Fitting an antibody to a mixed polar and nonpolar surface of ribosomal protein uL11

A protein surface that mixes charged and nonpolar side chains poses two problems at once. Covering its nonpolar groups is generally favorable, but covering their charged neighbors strips away water, a cost that must be repaid with hydrogen bonds or opposite charges. Such a surface was presented to an antibody Fv by large ribosomal subunit protein uL11 from Leptospira interrogans serogroup Icterohaemorrhagiae serovar copenhageni.

Target sequence: MAAKKVVKQIKLQVEAGKANPAPPVGPALGQAGLNIMEFCKQFNERSKAQIGLKLPVVITVFSDRSFTFITKSPPAALLVKKAIGLETGSATPHTHKVGKITRKQLEEIAKTKMEDLNANDIDAAVNIIAGTCRSMGVTVEA

Starting Fv: VH: QVQLVQSGAEVKKPGASVKVSCKAFGYIFTWFAIHWVRQAPGQGLEWVGWINTNNGETNYAQKFQGRVTMTRDTSISTAYMELSRLRSDDTAVYYCARTSLSHPGLAIWGQGTMVTVSS VL: DIQMTQSPSSVSASVGDRVTIACRASESISISLNWYQQRPGKAPQLLIYAASHLQSGVPSRFSGSGSGTDFTLTINSLQPEDFATYYCQQDSGERWTFGGGTKLEIK

Folding the sequences together gives this model.
């Protein structure tokens, strides 16, 4: 038996439990010749418990047009938006603030993300998340 | 510290019900499902079901349909599993477990709750 | 429901050995397979997710492989703390199922 060869990887963000053939999923997978409906079925089953989160997905495409995928944790910006109920960050974050996050919320997000962060302690993880808040126009309250 | 802390051991008679609690600490409770897994003495792991802590949606293993109810109280970050019409073969350690942020694997487990059903 | 079959049910090995544990699904689950370790008297711990991806904090001597229906967990250079029971578990179907377990014992 011959090992399958990786042809490419496709990176998307897809709402947990709600993958469907519409953009961005359909066009990205269709261009690669993949079974769009099969991906949506597998993704939705694997992610259904995480509804409310937009998950990064890395799809590995093989030479026989088969695929596998993994999901990754959401970027810190998406977690901050979810925690404070914000839909969009600021286009001018240093002059136009769009939301506020408490230190406690920040610490909870940091603890949650420590599974994926390169930080070894809570203070370093908090600093990473706080940097994300600044870049999106979210102020950190005490 | 991210952790799940379960209620204490229970001893019940056949026909009774038991309700096990699972309190979450150190993370945003509504972002992760809670699964329940049991293990009879000397036996393997058996999936009981799960609850979406955000909206309360549940899914149960077929053998527990009609006997198990999973609920949660988001105000105190606590999930519950209630098993009714208990039988002696329901004697097991009952674990709650949380998914990972990036994948459905069960990365965080409670300490387990021993439920003993004897006449 | 998807049935998961582990083999062997037990294995004896010495520190330093290489051990391979098999898991077979009754239908294709792609790579939707997780591996857990359970030491006596303890809750299970996640080792491997998505068939081959190491959970954070798990030593690199653990590896997983496979897709579809046939999967393996490999432990290279067995350590004293690795003597435990290992479970595979599928998250592909509507309802989850575990394998029967493989007990790894010191020879």
């Amino acid at each position: 038996m011959a090992a399958k060869k990786v042809v490419k990887q496709i990176k998307l963000q897809v709402e947990a439990g709600k993958a469907n053939p519409a953009p961005p999923v359909g066009p990205a997978l269709g261009q690669a010749g993949l079974n769009i409906m099969e991906f949506c079925k597998q993704f939705n089953e694997r992610s259904k418990a995480q509804i409310g989160l937009k998950l990064p997905v890395v799809i590995t495409v093989f030479s026989d047009r088969s695929f596998t995928f993994i999901t990754k944790s959401p970027p810190a910006a998406l977690l901050v938006k979810k925690a404070i109920g914000l839909e969009t960050g600021s286009a001018t974050p240093h002059t136009h603030k769009v939301g506020k996050i408490t230190r406690k919320q920040l610490e909870e997000i940091a603890k949650t993300k420590m599974e994926d962060l390169n930080a070894n302690d809570i203070d370093a993880a908090v600093n990473i998340i706080a940097g994300t808040c600044r870049s999106m126009g979210v102020t950190v309250e005490a | 510290q991210v952790q799940l802390v379960q209620s204490g051991a229970e001893v019940k008679k056949p026909g009774a019900s038991v309700k096990v609690s699972c309190k979450a600490f150190g993370y945003i409770f509504t972002w992760f499902a809670i699964h329940w897994v049991r293990q009879a003495p000397g036996q393997g792991l058996e999936w009981v079901g799960w609850i979406n802590t955000n909206n309360g949606e549940t899914n149960y293993a077929q053998k527990f349909q009609g006997r198990v109810t999973m609920t949660r109280d988001t105000s105190i970050s606590t999930a519950y599993m209630e098993l009714s019409r208990l039988r002696s073969d329901d004697t097991a350690v009952y674990y709650c477990a949380r998914t990972s942020l990036s994948h459905p694997g069960l990365a965080i487990w409670g300490q387990g709750t021993m439920v003993t059903v004897s006449s | 429901d998807i049935q998961m079959t582990q083999s062997p049910s037990s294995v004896s090995a010495s520190v330093g050995d290489r051990v391979t544990i098999a898991c077979r699904a009754s239908e294709s689950i792609s790579i939707s397979l997780n591996w857990y370790q359970q030491r006596p008297g303890k809750a299970p711990q996640l080792l491997i997710y998505a068939a081959s991806h190491l959970q954070s904090g798990v030593p690199s001597r653990f590896s997983g492989s496979g897709s579809g229906t046939d999967f393996t967990l490999t432990i290279n250079s067995l350590q004293p703390e690795d003597f435990a029971t290992y479970y595979c578990q599928q998250d592909s179907g509507e309802r989850w199922t575990f394998g029967g377990g493989t007990k790894l014992e010191i020879k």

All structures and effects described here were computed, and none was measured by experiment. HC and LC mark the antibody's heavy and light chains, and numbering is sequential along each chain. Each variant was built from, and compared with, the best design so far, called the reference.

The first variant combined HC Trp31Ile with LC Ser32Thr. The starting Fv had no reliable position on the target, so neither original residue had assignable contacts. Predicted affinity was essentially unchanged. The complex remained too uncertain to interpret, and the starting design stayed the reference.

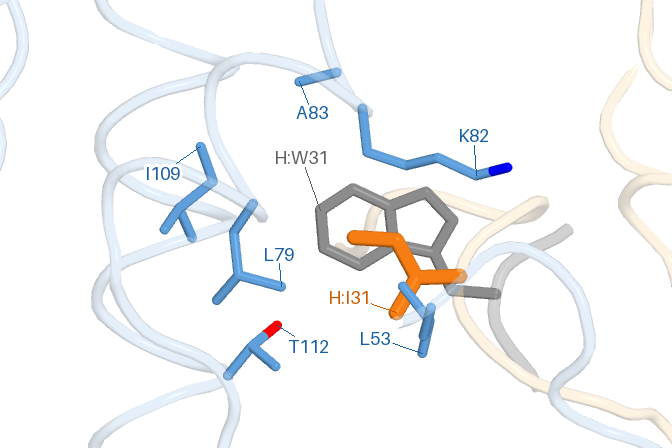
HC Trp31Ile is shown near target Leu79, Lys82 and Ala83, with the old side chain in gray, the new one in orange and target residues in blue. These views use one predicted model apiece and draw its polar contacts as dashes; the text counts only contacts that most of the models share.

LC Ile31Ser/Gly93Ser altered the first and third light-chain loops, again at positions without known partners. The predicted effect was neutral. Adding these small hydroxyl-bearing side chains did not settle the placement of the Fv.

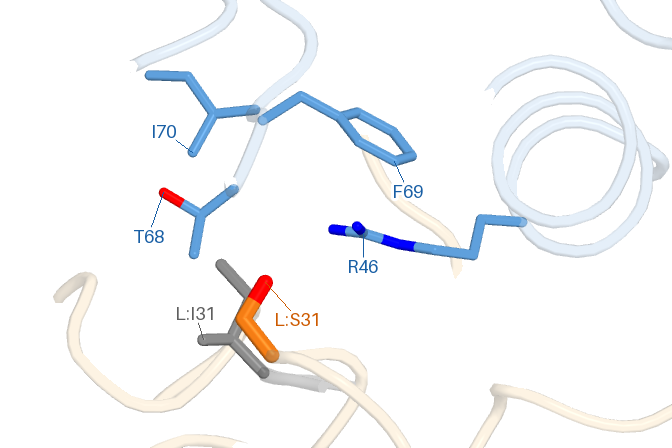
LC Ile31Ser is shown with target Arg46, Thr68, Phe69 and Ile70.

HC Asn52Tyr and LC Ser32Asn/Glu94Arg changed three loops whose contacts were likewise undefined. Predicted affinity rose, and this variant became the reference. A credible complex emerged, in which HC Tyr52 hydrogen-bonded to the backbone of target Lys48 and Ala49 and lay against both residues and Ile51. LC Asn32 hydrogen-bonded to target Arg46, while LC Arg94 rested on target Glu45. The charge reversal may have turned repulsion into attraction, but no single mutation could be credited.

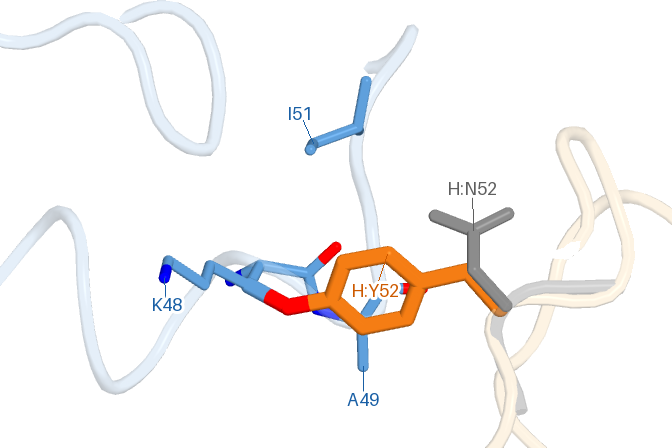
HC Asn52Tyr is shown with target Lys48, Ala49 and Ile51.

HC His103Asn was paired with LC Asn32Ser. The histidine had only grazed target Gln50 and Thr71, whereas the asparagine had bonded to target Arg46. The variant was a much poorer predicted binder, with no dependable placement, and was discarded. Serine may have been too short to reach the arginine, although the heavy-chain mutation could also have contributed.

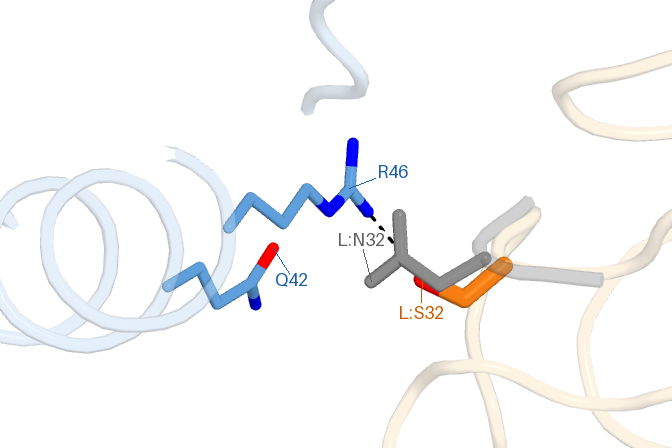
LC Asn32Ser is shown with target Gln42 and Arg46.

HC Asn54Tyr with LC Gly93Lys replaced an asparagine bonded to the backbone of target Ile51 and a glycine at the fringe of target Glu45. Predicted affinity held level, and neither mutation was kept. The tyrosine traded the hydrogen bond for packing on Ile51. The lysine approached the like charge of target Lys41, while the LC Arg94 backbone gained a hydrogen bond to Glu45, so gains and costs may have canceled.

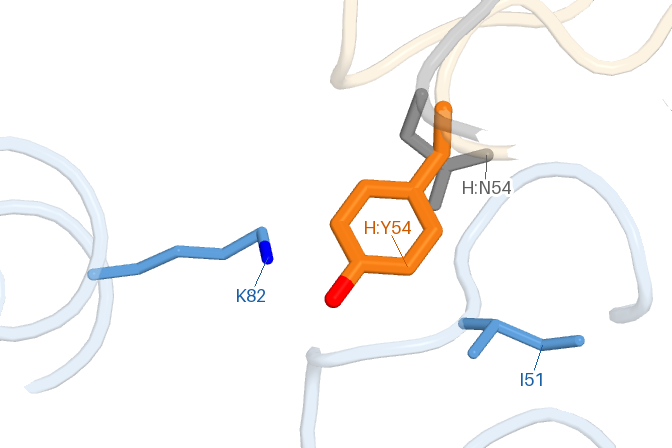
HC Asn54Tyr is shown with target Ile51 and Lys82.

HC Tyr52His/His103Tyr was combined with LC Ile31Asp. HC Tyr52 had engaged the target loop around Ala49, HC His103 had made only glancing contacts, and LC Ile31 had leaned on target Thr68. Predicted affinity fell sharply, and the reference stood. No trustworthy complex remained to explain why, though a carboxylate at a packing position and a larger ring in the third heavy-chain loop were both possible liabilities.

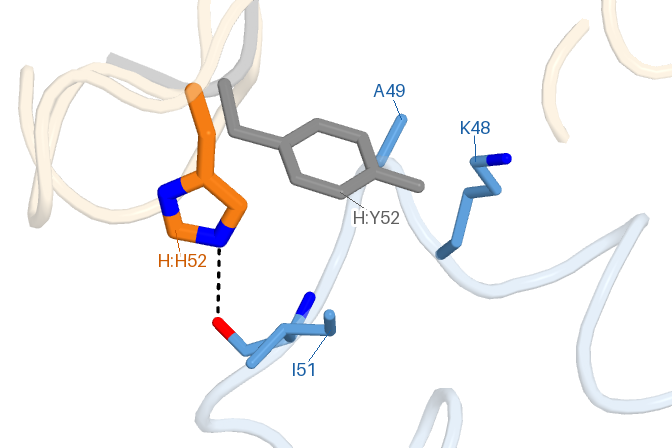
HC Tyr52His is shown with target Lys48, Ala49 and Ile51.

HC Asn54Gly/Leu101Phe came with LC Arg94Ser. The leucine had nestled among target Pro74, Leu79 and Thr112, while the asparagine and arginine had contacted target Ile51 and Glu45, respectively. The predicted effect was strongly negative, and the variant, which could not be placed reliably, was dropped. A rigid ring may have fitted the leucine's site poorly, with the two shortened side chains adding to the loss.

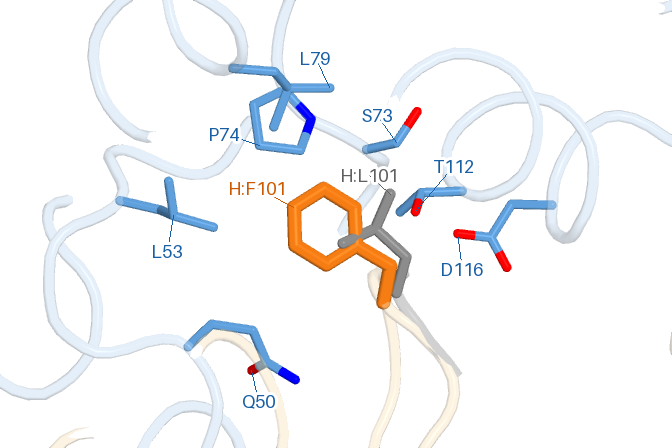
HC Leu101Phe is shown with target residues including Pro74, Leu79 and Thr112.

LC Arg94Ile changed only the residue lying against target Glu45. It underperformed in silico, so arginine was retained. Isoleucine still touched the glutamate and new hydrogen bonds appeared elsewhere, although HC Ser102 lost its packing on target Ser73. Because contact with Glu45 survived, the result suggested that arginine's positive charge mattered beside this acidic residue.

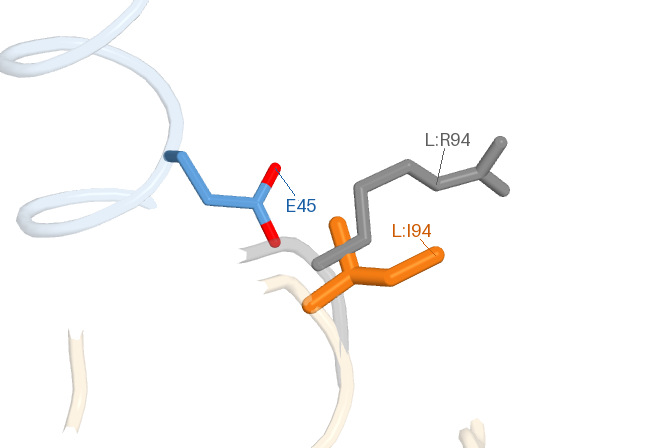
LC Arg94Ile is shown with target Glu45.

HC Tyr52Phe/Asn54Gly with LC Asn32Gly replaced side chains hydrogen-bonded to the target, the heavy-chain pair to the backbone of Lys48, Ala49 and Ile51, and the light-chain residue to Arg46. Predicted affinity fell, and the reference was unchanged. Phenylalanine still covered the target loop, but HC Gly54 had no lasting contact and LC Gly32 scarcely reached Arg46. Lost polar contacts were the likely cause, though their individual shares were unknown.

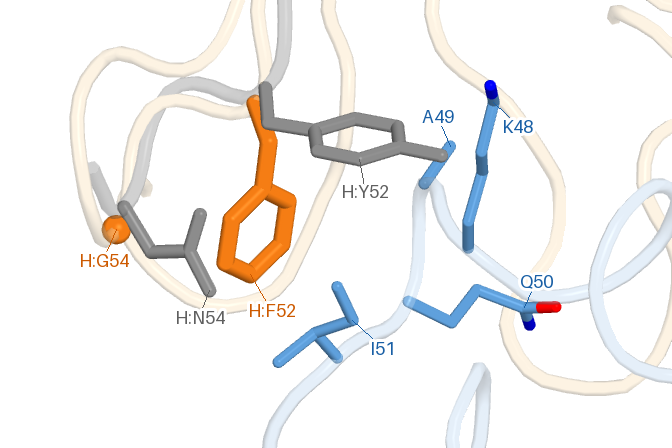
HC Tyr52Phe/Asn54Gly is shown with target Lys48 through Ile51.

LC His53Tyr exchanged the ring that rested on target Ile70. The variant matched the reference in silico and was not adopted. Tyrosine made the same contact, suggesting that either ring could cover this nonpolar strand residue.

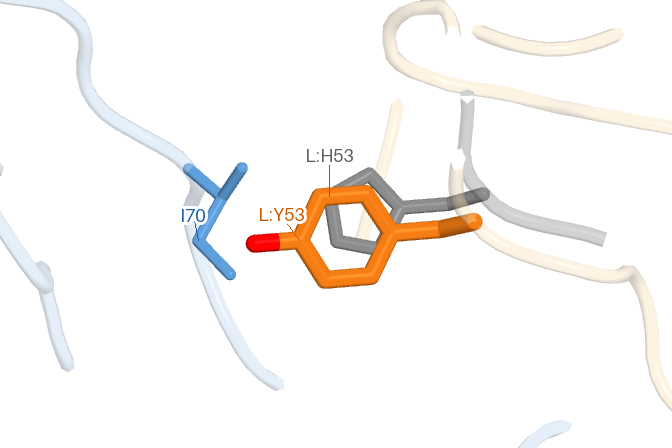
LC His53Tyr is shown with target Ile70.

In HC Ile28Phe/Trp31Phe/Tyr52Leu, the outgoing isoleucine had touched target Glu108, the tryptophan had covered target Leu79, Lys82 and Ala83, and the tyrosine had bonded to the target loop. Predicted affinity barely moved, leaving the reference in place. HC Phe28 spread across target Ala83, Gln105, Glu108 and Ile109, but HC Phe31 no longer reached Ala83 and HC Leu52 lacked the hydrogen bonds. A gain at one position could have been masked by losses at the others.

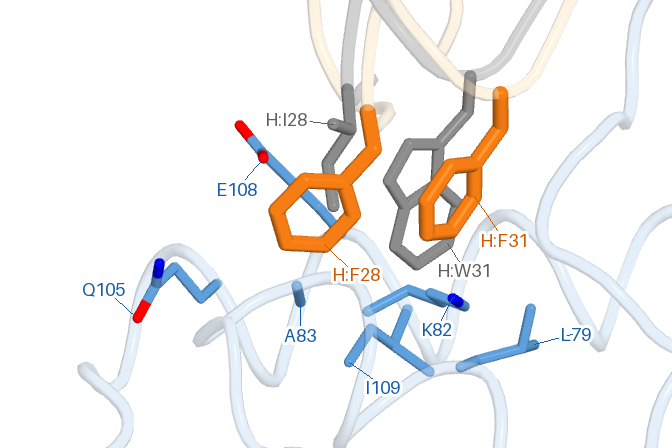
HC Ile28Phe/Trp31Phe is shown with target Leu79, Lys82, Ala83, Gln105, Glu108 and Ile109.

HC Ile28Phe/Ala107Leu enlarged both the isoleucine beside target Glu108 and an alanine with no consistent partner. Predicted affinity rose markedly, and both mutations entered the reference. HC Phe28 again bridged target Ala83 and the helix bearing Gln105, Glu108 and Ile109, while HC Leu107 reached target Glu115. Hydrogen bonds also formed from HC His103 to target Asp116 and from LC Gln55 to the Glu115 backbone. The larger side chains probably filled unused space, helped by the fact that even glutamate offers methylene groups for packing.

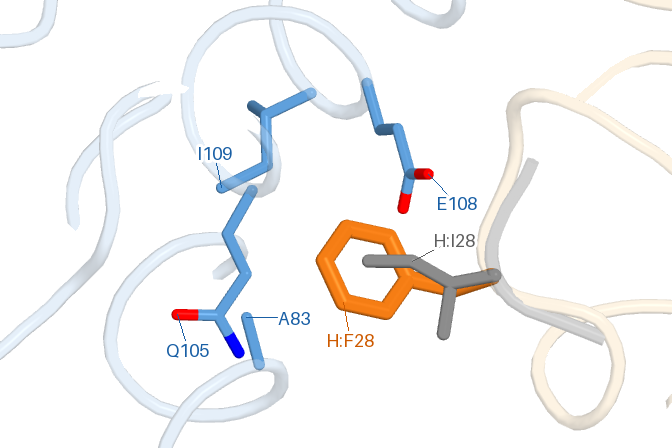
HC Ile28Phe is shown with target Ala83, Gln105, Glu108 and Ile109.

HC Gly26Lys/Tyr52Phe/Ser102His followed. The glycine had skimmed target Glu108, the tyrosine now only touched target Ala49, and the serine had lain along target Thr71 to Ser73 while bonding to Asp116. There was no appreciable predicted effect, and the variant was set aside. Histidine preserved the serine's contacts and engaged Thr71 more fully, but HC Ser100 and His103 lost their bonds to Asp116. The loop appeared to have exchanged one set of interactions for another.

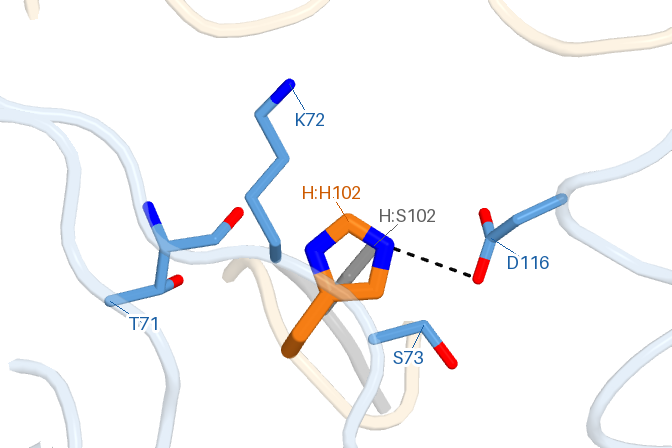
HC Ser102His is shown with target Thr71, Lys72, Ser73 and Asp116.

HC Phe28Ile/Tyr52Glu/Leu107Ala changed the residues packed around target Ile109, Ala49 and Glu115, respectively. It underperformed by a wide margin in silico and was rejected. Isoleucine only brushed the helices, alanine lost Glu115, and glutamate lay against target Ile51. HC Ser100 and Ser102 also released target Asp116. Reduced packing was a likely cause, although the added negative charge could not be excluded.

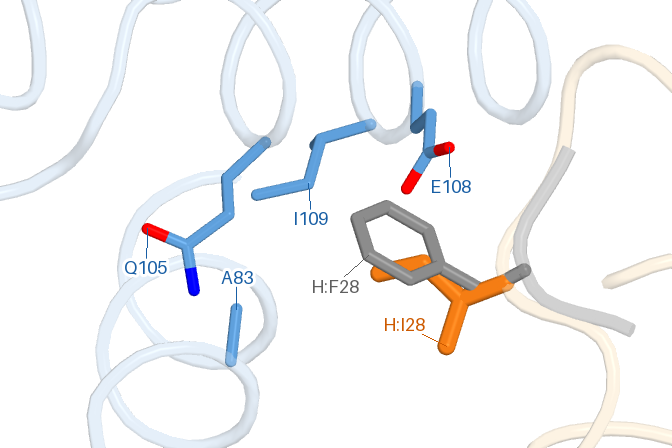
HC Phe28Ile is shown with target Ala83, Gln105, Glu108 and Ile109.

HC Leu101Tyr/Ser102Thr with LC Ile31Ser altered the leucine seated among target Pro74, Leu79 and Thr112, the serine bonded to target Asp116, and the isoleucine on target Thr68. The result was a far poorer predicted binder, which was not carried forward. The new residues kept those contacts and even added some, but HC Ser100 and His103 lost their bonds to Asp116, and LC Asn32 stopped packing on target Arg46. Extra bulk in the loop may have displaced its neighbors, so that local gains concealed a worse overall fit.

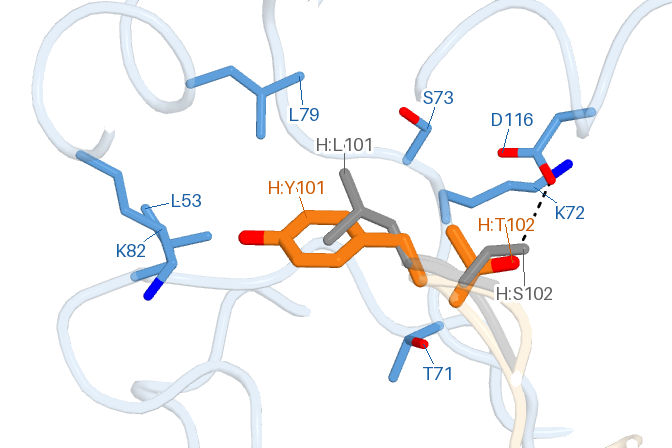
HC Leu101Tyr/Ser102Thr is shown with target residues including Leu53, Thr71, Leu79 and Asp116.

HC Tyr52Lys with LC Ser30Gly/Ile31Ser replaced the ring on target Ala49 and two residues near target Thr68. Predicted affinity stayed about the same, and the reference was retained. Lysine bonded to the backbone of target Lys48 and lay along Ala49 and Ile51, its hydrocarbon stem and polar tip apparently substituting for tyrosine. The light-chain pair made only faint contacts, near target Gln42, suggesting that the Thr68 contact was dispensable.

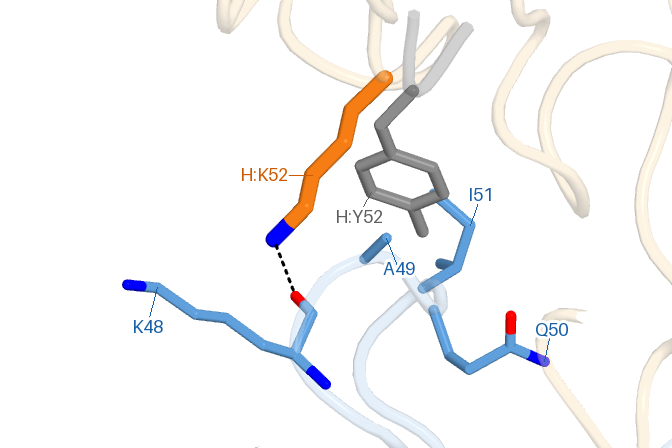
HC Tyr52Lys is shown with target Lys48, Ala49, Gln50 and Ile51.

HC Tyr52Lys/His103Asn changed the same tyrosine together with the histidine bonded to target Asp116. Again the predicted effect was negligible, and nothing was carried forward. Lysine found the target Lys48 backbone and asparagine maintained the bond to Asp116, so both positions seemed to accept another hydrogen-bond donor. This also pointed to LC Asn32Ser as the likelier source of the earlier loss with HC His103Asn.

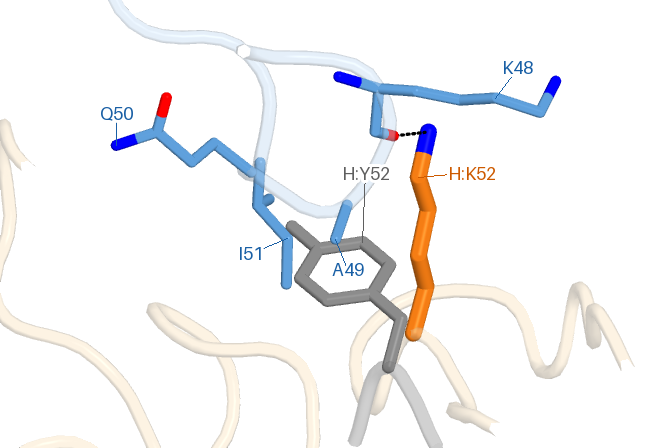
HC Tyr52Lys is shown beside the target segment from Lys48 to Ile51.

HC Phe28Ile/His103Asn/Leu107Ala replaced the ring spanning the target helices and the partners of target Asp116 and Glu115. Predicted affinity fell steeply, and the reference stood. The Fv no longer had a well-defined position. Since HC His103Asn had just been tolerated, the smaller side chains at HC 28 and 107 were the probable cause, though their effects were not separated.

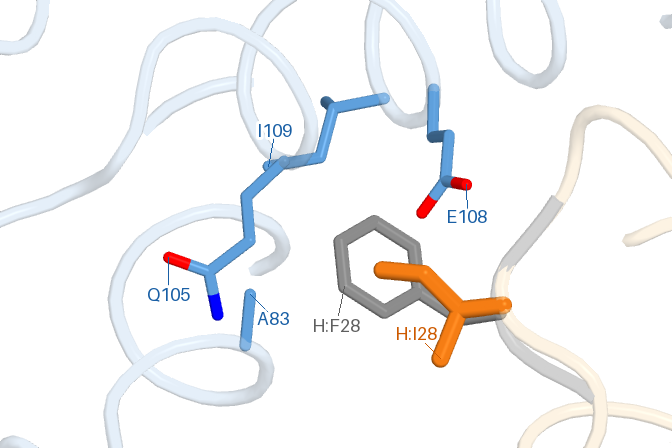
HC Phe28Ile is shown beside target Ala83, Gln105, Glu108 and Ile109.

LC Trp96Tyr reduced the size of an aromatic residue that had no persistent target contact. The predicted effect was slightly positive, and the variant became the reference. Tyrosine had no steady partner on the target either. Elsewhere, LC Ser56 gained a hydrogen bond to target Asn118 and HC His103 lost its bond to target Asp116. The contacts did not clearly explain the small gain.

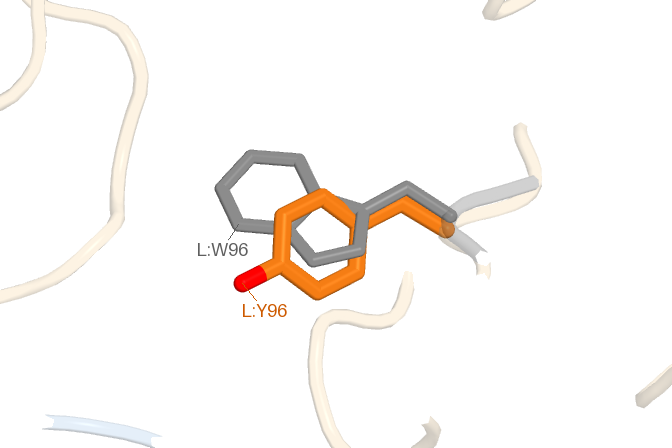
LC Trp96Tyr is shown with no target residue near enough to be drawn.

This was the best design overall, carrying HC Ile28Phe/Asn52Tyr/Ala107Leu and LC Ser32Asn/Glu94Arg/Trp96Tyr. It greatly outperformed the starting Fv in silico, although its interface was predicted with only moderate confidence.

Final Fv: VH: QVQLVQSGAEVKKPGASVKVSCKAFGYFFTWFAIHWVRQAPGQGLEWVGWIYTNNGETNYAQKFQGRVTMTRDTSISTAYMELSRLRSDDTAVYYCARTSLSHPGLLIWGQGTMVTVSS VL: DIQMTQSPSSVSASVGDRVTIACRASESISINLNWYQQRPGKAPQLLIYAASHLQSGVPSRFSGSGSGTDFTLTINSLQPEDFATYYCQQDSGRRYTFGGGTKLEIK

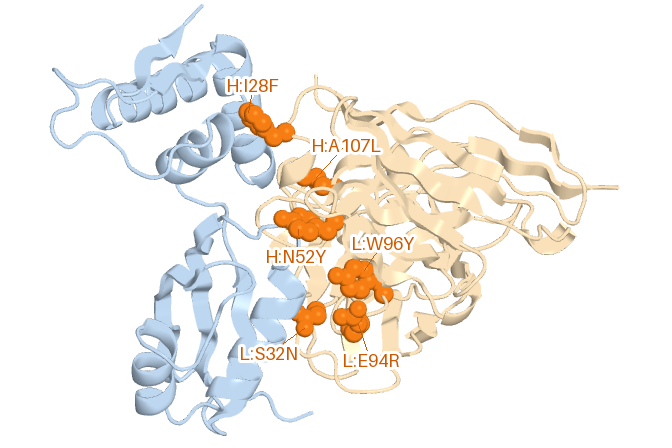
The whole final complex is shown with the target in pale blue, the antibody in pale orange and side chains that differ from the start as orange spheres.

Taken together, the predictions favored broad nonpolar coverage of the target helices, with HC Phe28 across Ala83 and Ile109 and HC Leu107 against Glu115. These two were supported as a pair, and both variants that shrank them fared much worse. Nearby, HC Trp31 covered target Leu79 and Lys82. The third heavy-chain loop favored leucine at HC 101, seated among target Pro74, Leu79 and Thr112 and flanked by hydrogen-bond donors at HC 100 and 102 for target Asp116. Aromatic residues at HC 101 appeared only in much poorer predicted binders, albeit alongside other mutations.

On the polar side, the predictions favored an amide at LC 32 for target Arg46 and a positive charge at LC 94 for target Glu45, with which arginine formed a salt bridge in the final model. Further salt bridges, never probed by mutation, joined HC Glu57, HC Arg98 and LC Asp91 to target Lys48, Glu115 and Arg46, respectively. HC 52 and LC 53 were more permissive. The computed results argued against shortening LC 32, removing the charge at LC 94, or crowding the third heavy-chain loop at the expense of its hydrogen bonds to target Asp116.